A lone tyrosine, set in a loop among helices rich in lysine and glutamate, marks the site considered here on a C_GCAxxG_C_C family protein. The binder is a helical minibinder of 77 residues.

Target sequence: MTHKDKALSLFSQGFHCSQAVLGAFAEELGISDELALSVSGSFGGGMRNGEVCGACTGALMAIGLKYRFTKADDISSKEKNNAVTSEFMRKFKEKNGSFLCRELLGYDLSDPKQQAEAREKCMFTEFCPKMVASAVETAEELMNE

Starting binder: GEEPAEREAREKRARELRAEAMLIFEALLDELAPGASKEKKAEAMARFFKARKKITDDDSLEKVRKEIEEIFEEIFG

Every structure and binding effect below is computed, and nothing has been measured.

The tyrosine is target Y107. Binder helix 1 runs past it and along target M123, F127 and K130, while helix 2 lies against target N96 and G97. Residues numbered up to 77 in this text belong to the binder, and higher numbers to the target. Each round makes substitutions in the current lead, initially the starting binder, and is judged against it.

## Round 1

Problem: M22N puts a short amide in place of a methionine on helix 1. What follows?

Solution: Computed binding goes down sharply. M22 rests against target F127, whereas the asparagine variant cannot be placed reliably. The aromatic ring probably needs a greasier partner with more reach.

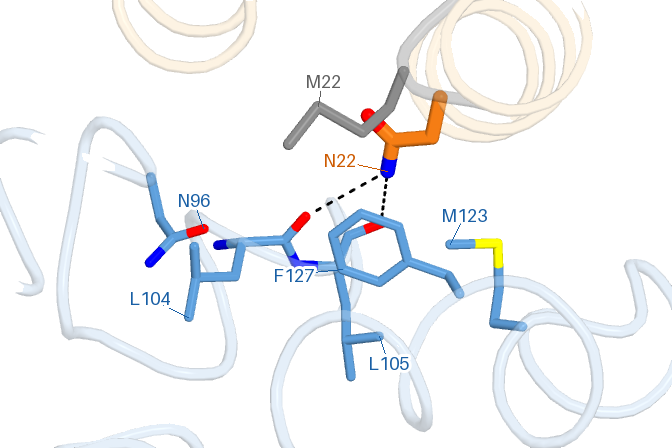
M22N, with the old side chain gray, the new one orange, and target residues including L104, M123 and F127 blue. Each close-up shows one of several predicted models, with close polar atoms joined by dashes; the text follows the consensus of the predictions, so the two can differ.

## Round 2

Problem: How does the binder fare with D30S on helix 1 and F49L on helix 2?

Solution: It is predicted to bind more weakly. Serine gives up the salt bridge from D30 to target K130. Leucine still touches target G97, as phenylalanine does, and A19 gains contact with target K121. The lost charge pair is a plausible cause, but either substitution could be responsible.

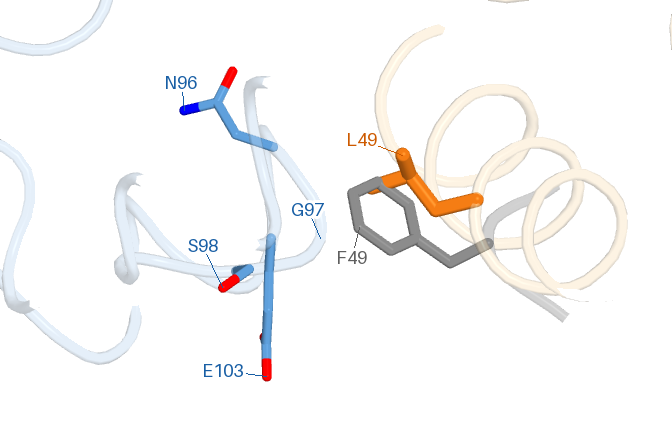
F49L beside target N96, G97, S98 and E103.

## Round 3

Problem: E20L trades an acid on helix 1 for a hydrophobic side chain. Does it matter?

Solution: Predicted affinity is about the same, and the current lead stays. E20 only grazes target K121 and leucine finds no lasting partner, so little appears to be lost or gained.

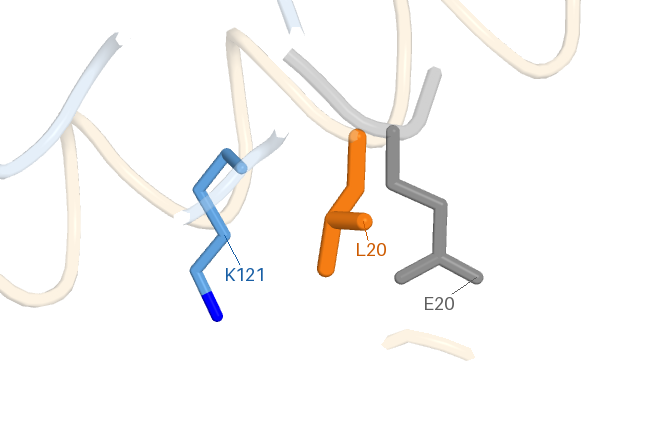
E20L beside target K121.

## Round 4

Problem: What does R15W, one large side chain for another on helix 1, do?

Solution: The variant is far inferior by the score. R15 lies against target Y107 and Q114 and forms a salt bridge with E117; with tryptophan, no dependable binding arrangement emerges. A rigid, neutral ring presumably cannot match arginine's combination of flexible stem and charged tip.

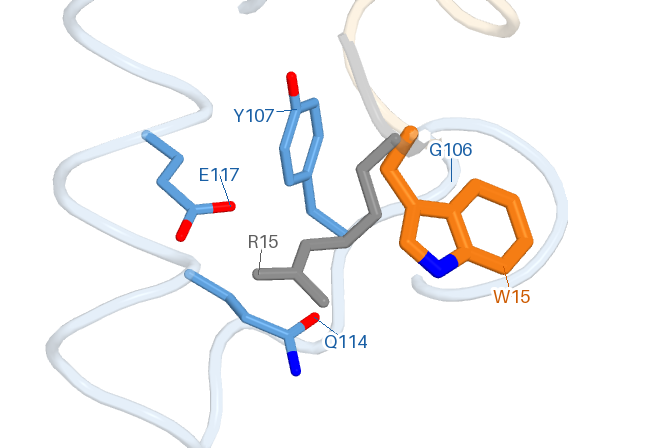
R15W laid onto the earlier pose, near target Y107, Q114 and E117.

## Round 5

Problem: L23P changes helix 1 and F49D changes helix 2. What is their joint effect?

Solution: Predicted affinity decreases steeply. In the current lead, L23 nestles against target M123, E126 and F127, and F49 covers G97. The variant's placement is uncertain. Proline can disrupt a helix and aspartate is costly to bury, so both are suspects.

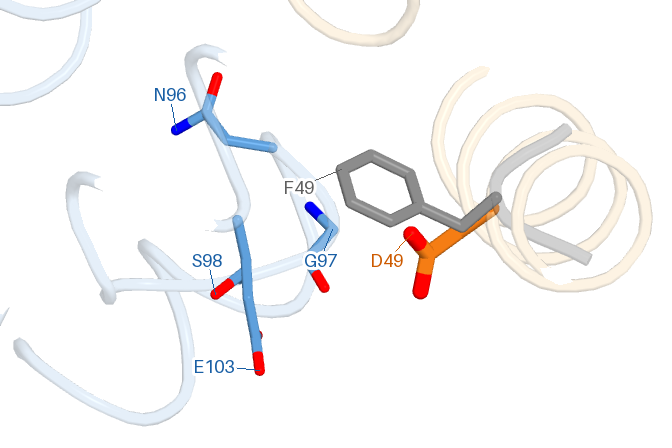
F49D laid onto the earlier pose, near target N96, G97 and E103.

## Round 6

Problem: R15D removes an arginine while F49R adds one elsewhere. How does the pair compare?

Solution: Computed binding goes far down, and no convincing complex forms. Aspartate would face target E117 with a like charge where R15 makes a salt bridge, and arginine would bring charge to the phenylalanine's spot on target G97. Their effects cannot be separated here.

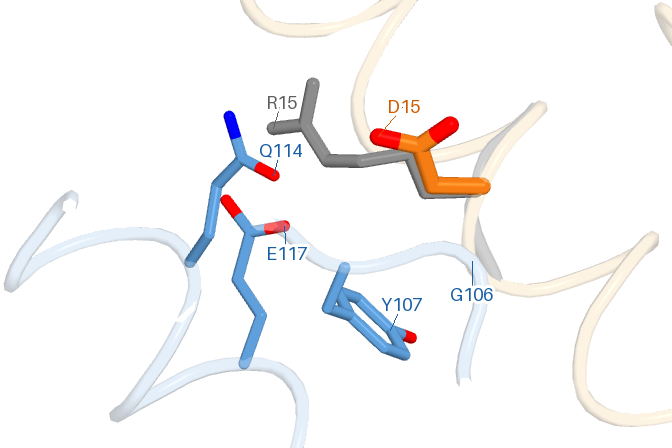
R15D laid onto the earlier pose, near target Y107, Q114 and E117.

## Round 7

Problem: What happens with R15V, which introduces a small, branched hydrophobic residue?

Solution: The variant is predicted to bind much more weakly and has no well-defined position on the target. Valine is probably too short to replace arginine's packing on target Y107 and Q114, and it has no charge to offer E117.

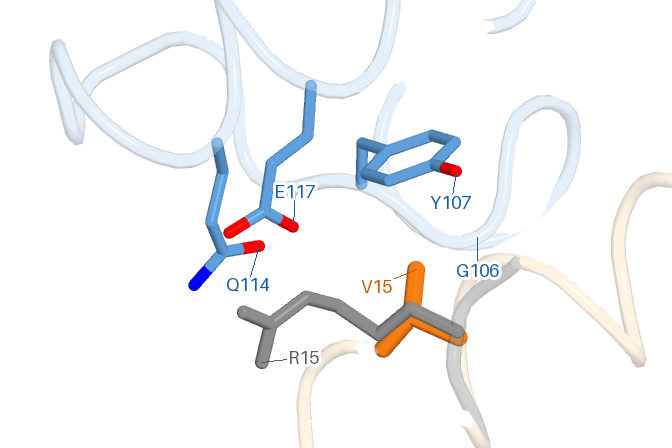
R15V laid onto the earlier pose, near target Y107, Q114 and E117.

## Round 8

Problem: E26N makes a helix 1 side chain neutral and shorter. Which way does the prediction move?

Solution: Computed binding goes down. Glutamate and asparagine both touch target K130, so the contacts alone do not explain the drop.

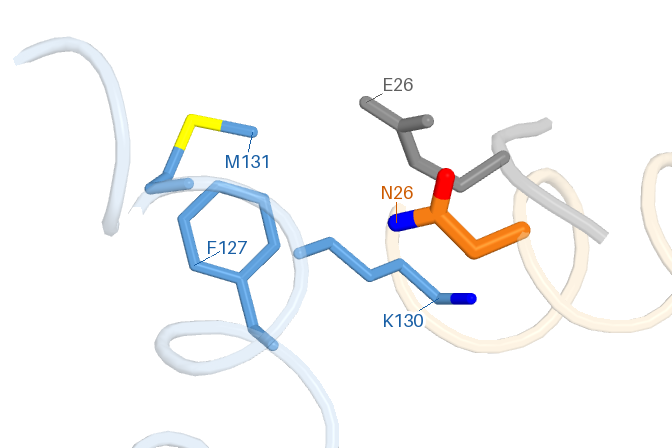
E26N beside target F127, K130 and M131.

## Round 9

Problem: E26Q makes that side chain neutral at its original length. Which way does the prediction move now?

Solution: Computed binding goes up, and E26Q enters the current lead. Glutamine keeps the contact with target K130 and adds F127. Elsewhere, K38 gains a salt bridge to target E137, and F49 meets target N96. Since the shorter amide does worse, neutrality alone seems insufficient: reaching the aromatic ring may matter too.

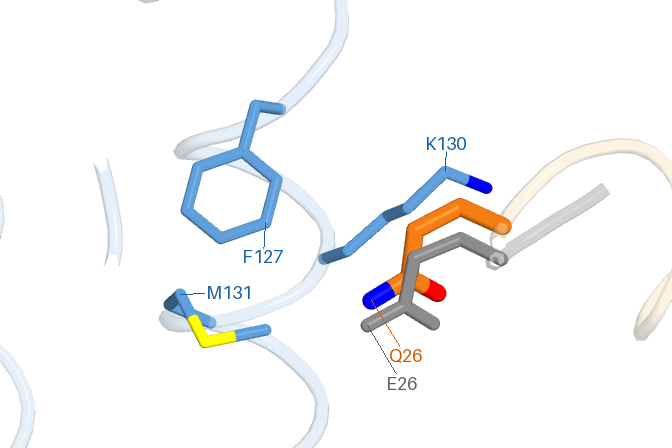
E26Q beside target F127, K130 and M131.

## Round 10

Problem: A19L enlarges a hydrophobic residue on helix 1. What does the extra bulk do?

Solution: Predicted affinity decreases greatly. Alanine fits among target Y107, K121 and M123, while the leucine variant finds no trustworthy fit. The space probably accepts a methyl group and little more, so a larger side chain would hold the helix away.

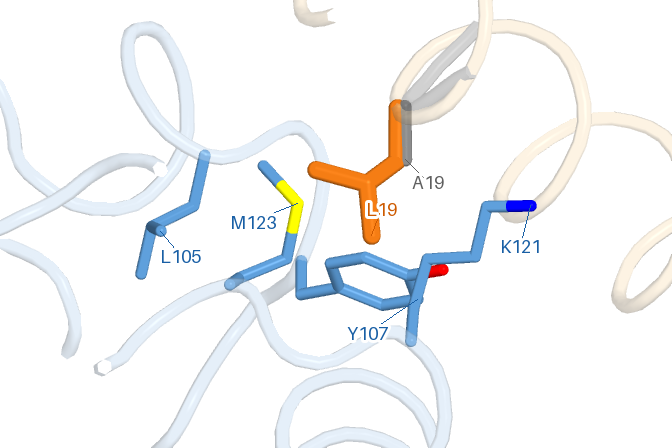
A19L laid onto the earlier pose, near target Y107, K121 and M123.

## Round 11

Problem: K12E and L23K rearrange the charges along helix 1. With what result?

Solution: The pair is far inferior by the score, with no reliably modelled complex. K12 lies against target E117, which glutamate could repel. L23 packs with target M123 and E126, and lysine may suit that partly hydrophobic spot poorly. Either or both could account for the loss.

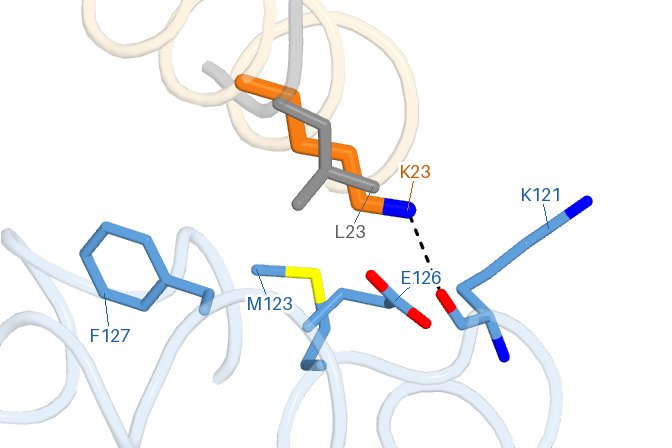
L23K beside target K121, M123, E126 and F127.

## Round 12

Problem: M22W and M45K replace a methionine on each of the first two helices. How does the design respond?

Solution: It is predicted to bind far more weakly. W22 keeps target F127, adds K130 and hydrogen-bonds to the E126 backbone, while K45 turns packing on target N96 into a hydrogen bond. However, the binder shifts: L23 loses target M123, and Q26 loses F127 and K130. The new bonds apparently fail to repay the disturbed packing.

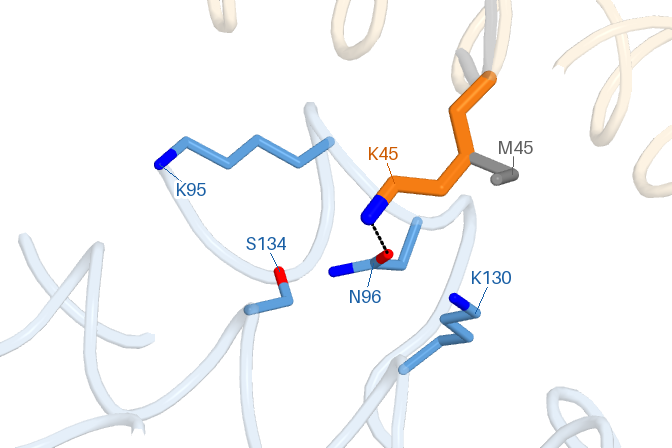
M45K, with the old binder laid onto the new pose, near target K95, N96 and K130.

## Round 13

Problem: L29K replaces a helix 1 leucine with a positive charge. What is the effect?

Solution: Predicted affinity increases, and L29K joins E26Q in the current lead. Leucine has no stable target partner, and lysine merely brushes target K95. Elsewhere, M45 gains target G97 and F49 loses L104, while K38 loses both its salt bridge to target E137 and its closeness to the like-charged K95. The benefit may be indirect, as the contacts offer no clear cause.

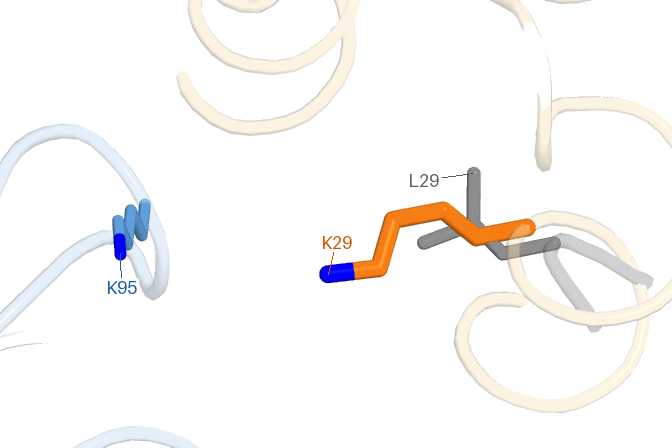
L29K beside target K95.

## Round 14

Problem: What comes of adding two methionines through Q26M and F49M?

Solution: Computed binding holds roughly level, and neither is kept. M26 retains target K130 but not F127; M49 retains G97 but not N96 or S98. Meanwhile M22 gains target L104, L23 gains F127, R52 bonds to the L104 backbone, and A19 loses K121. Gains and losses may cancel.

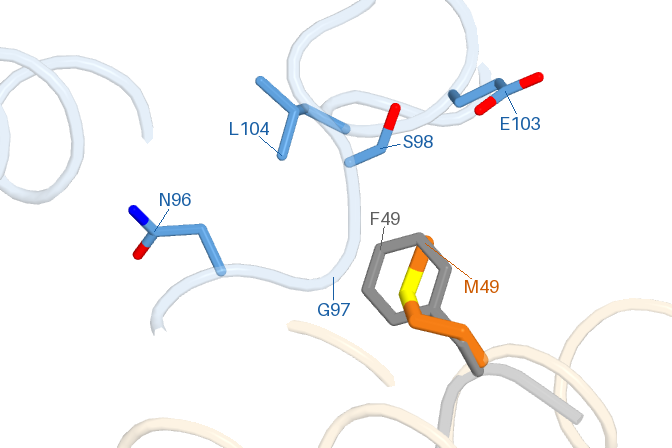
F49M beside target N96, G97, S98 and L104.

## Round 15

Problem: E3S removes a charge from the loop at the binder's N terminus. Does the prediction change?

Solution: The two designs are about equal by the score, so E3 stays. Neither side chain holds a contact with the target, which likely explains the indifference.

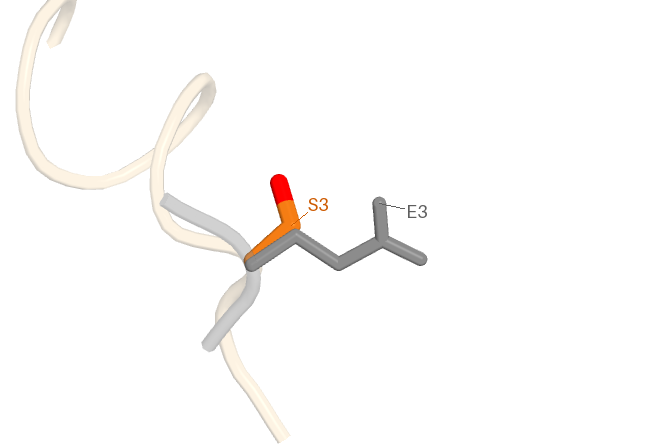
E3S, with no target residue close enough to draw.

## Round 16

Problem: R15T puts a small residue with a hydroxyl group on helix 1. How does it do?

Solution: Predicted affinity decreases drastically. Arginine's contacts with target Y107, Q114 and E117 give way to an uncertain placement. Aromatic, acidic, aliphatic and polar replacements have now all fared badly, the acidic one as part of a pair, suggesting a need for both length and positive charge.

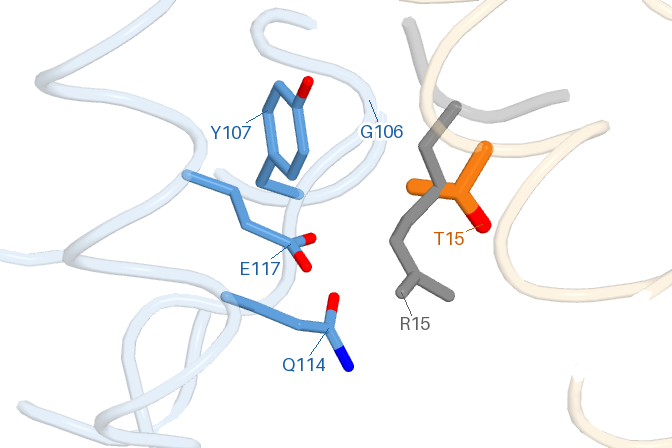
R15T beside target Y107, Q114 and E117.

## Round 17

Problem: F49H exchanges a ring on helix 2 for a smaller, more polar one. Is that a gain or a loss?

Solution: The variant is inferior by the score. Phenylalanine spreads over target N96, G97 and S98. Histidine packs only against G97, although it hydrogen-bonds to the N96 backbone and R52 gains a bond to the target L105 backbone. Glycine leaves the main chain exposed, and a broad nonpolar face may cover it better.

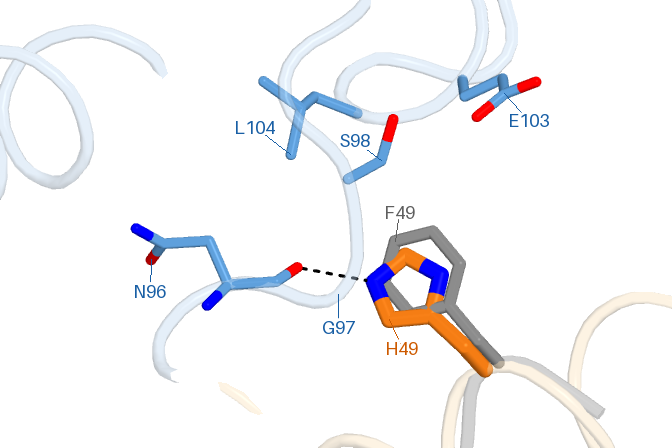
F49H beside target N96, G97 and S98.

## Round 18

Problem: L23R adds an arginine to helix 1, and R52S takes one from helix 2. What results?

Solution: Computed binding goes down heavily, and the model settles on no credible complex. Arginine puts charge where leucine meets target M123 and E126, and serine is probably too short for the hydrogen bond from R52 to the target E103 backbone. Neither is tested alone.

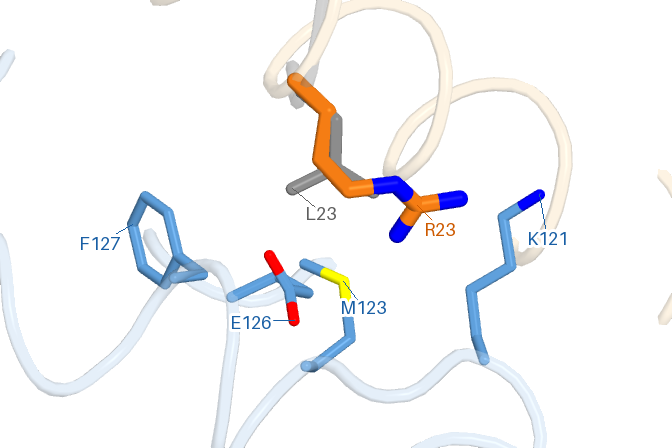
L23R laid onto the earlier pose, near target M123, E126 and F127.

## Round 19

Problem: K38E reverses a charge on helix 2, and L61F adds a ring to helix 3. What results?

Solution: The variant is predicted to bind more tightly and becomes the current lead. K38's salt bridge with target E141 is replaced by a glancing contact between E38 and target K95. Position 61 has no lasting target contact in either design. An acid may suit the neighbourhood of K95, or phenylalanine may support the binder's fold, but the credit cannot be assigned.

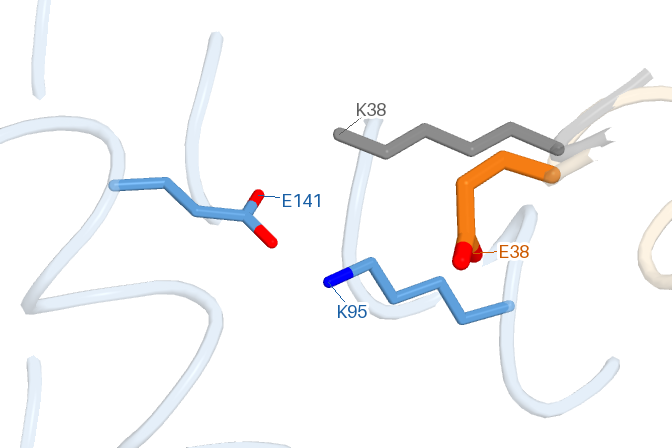
K38E beside target K95 and E141.

## The resulting design

The best design overall carries E26Q, L29K, K38E and L61F, and it is far superior to the start by the score.

Final binder: GEEPAEREAREKRARELRAEAMLIFQALKDELAPGASEEKKAEAMARFFKARKKITDDDSFEKVRKEIEEIFEEIFG

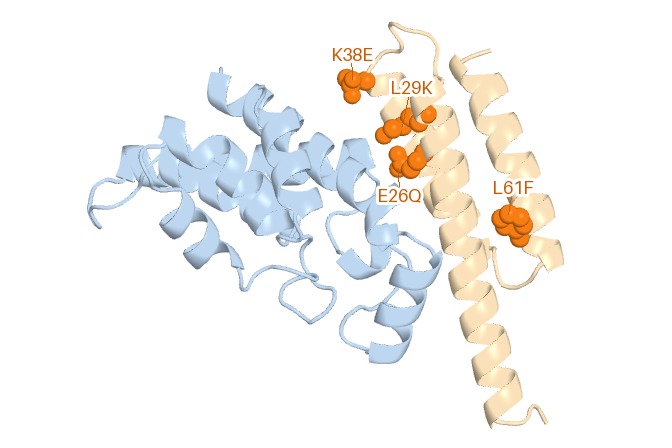
The final complex, with the target pale blue, the binder pale orange, and side chains that differ from the start as orange spheres.

## What this target wants

The predictions favor a closely fitted helix 1. The clearest preferences are arginine at 15, lying on target Y107 and Q114 and pairing with E117; a small alanine at 19, among Y107, K121 and M123; and methionine at 22, against F127. At 26, glutamine reaches target F127 and K130 and outranks both glutamate and asparagine. Leucine at 23 also appears important, though it is only ever changed alongside another residue. Salt bridges from E20 to target K121 and D30 to target K130 flank this patch in the final model, although replacing E20 earlier makes little difference.

On helix 2, the favored design covers the target's G97 loop with M45 and F49, while R52 bonds to the E103 backbone. Phenylalanine is preferred to histidine at 49. Lysine at 29 helps at the rim, and E38 with F61 is favored as a pair.

The predictions argue against replacing R15, adding bulk at 19, or putting a short polar residue at 22, and less directly against proline or positive charge at 23. They also discourage trading established packing for extra hydrogen bonds.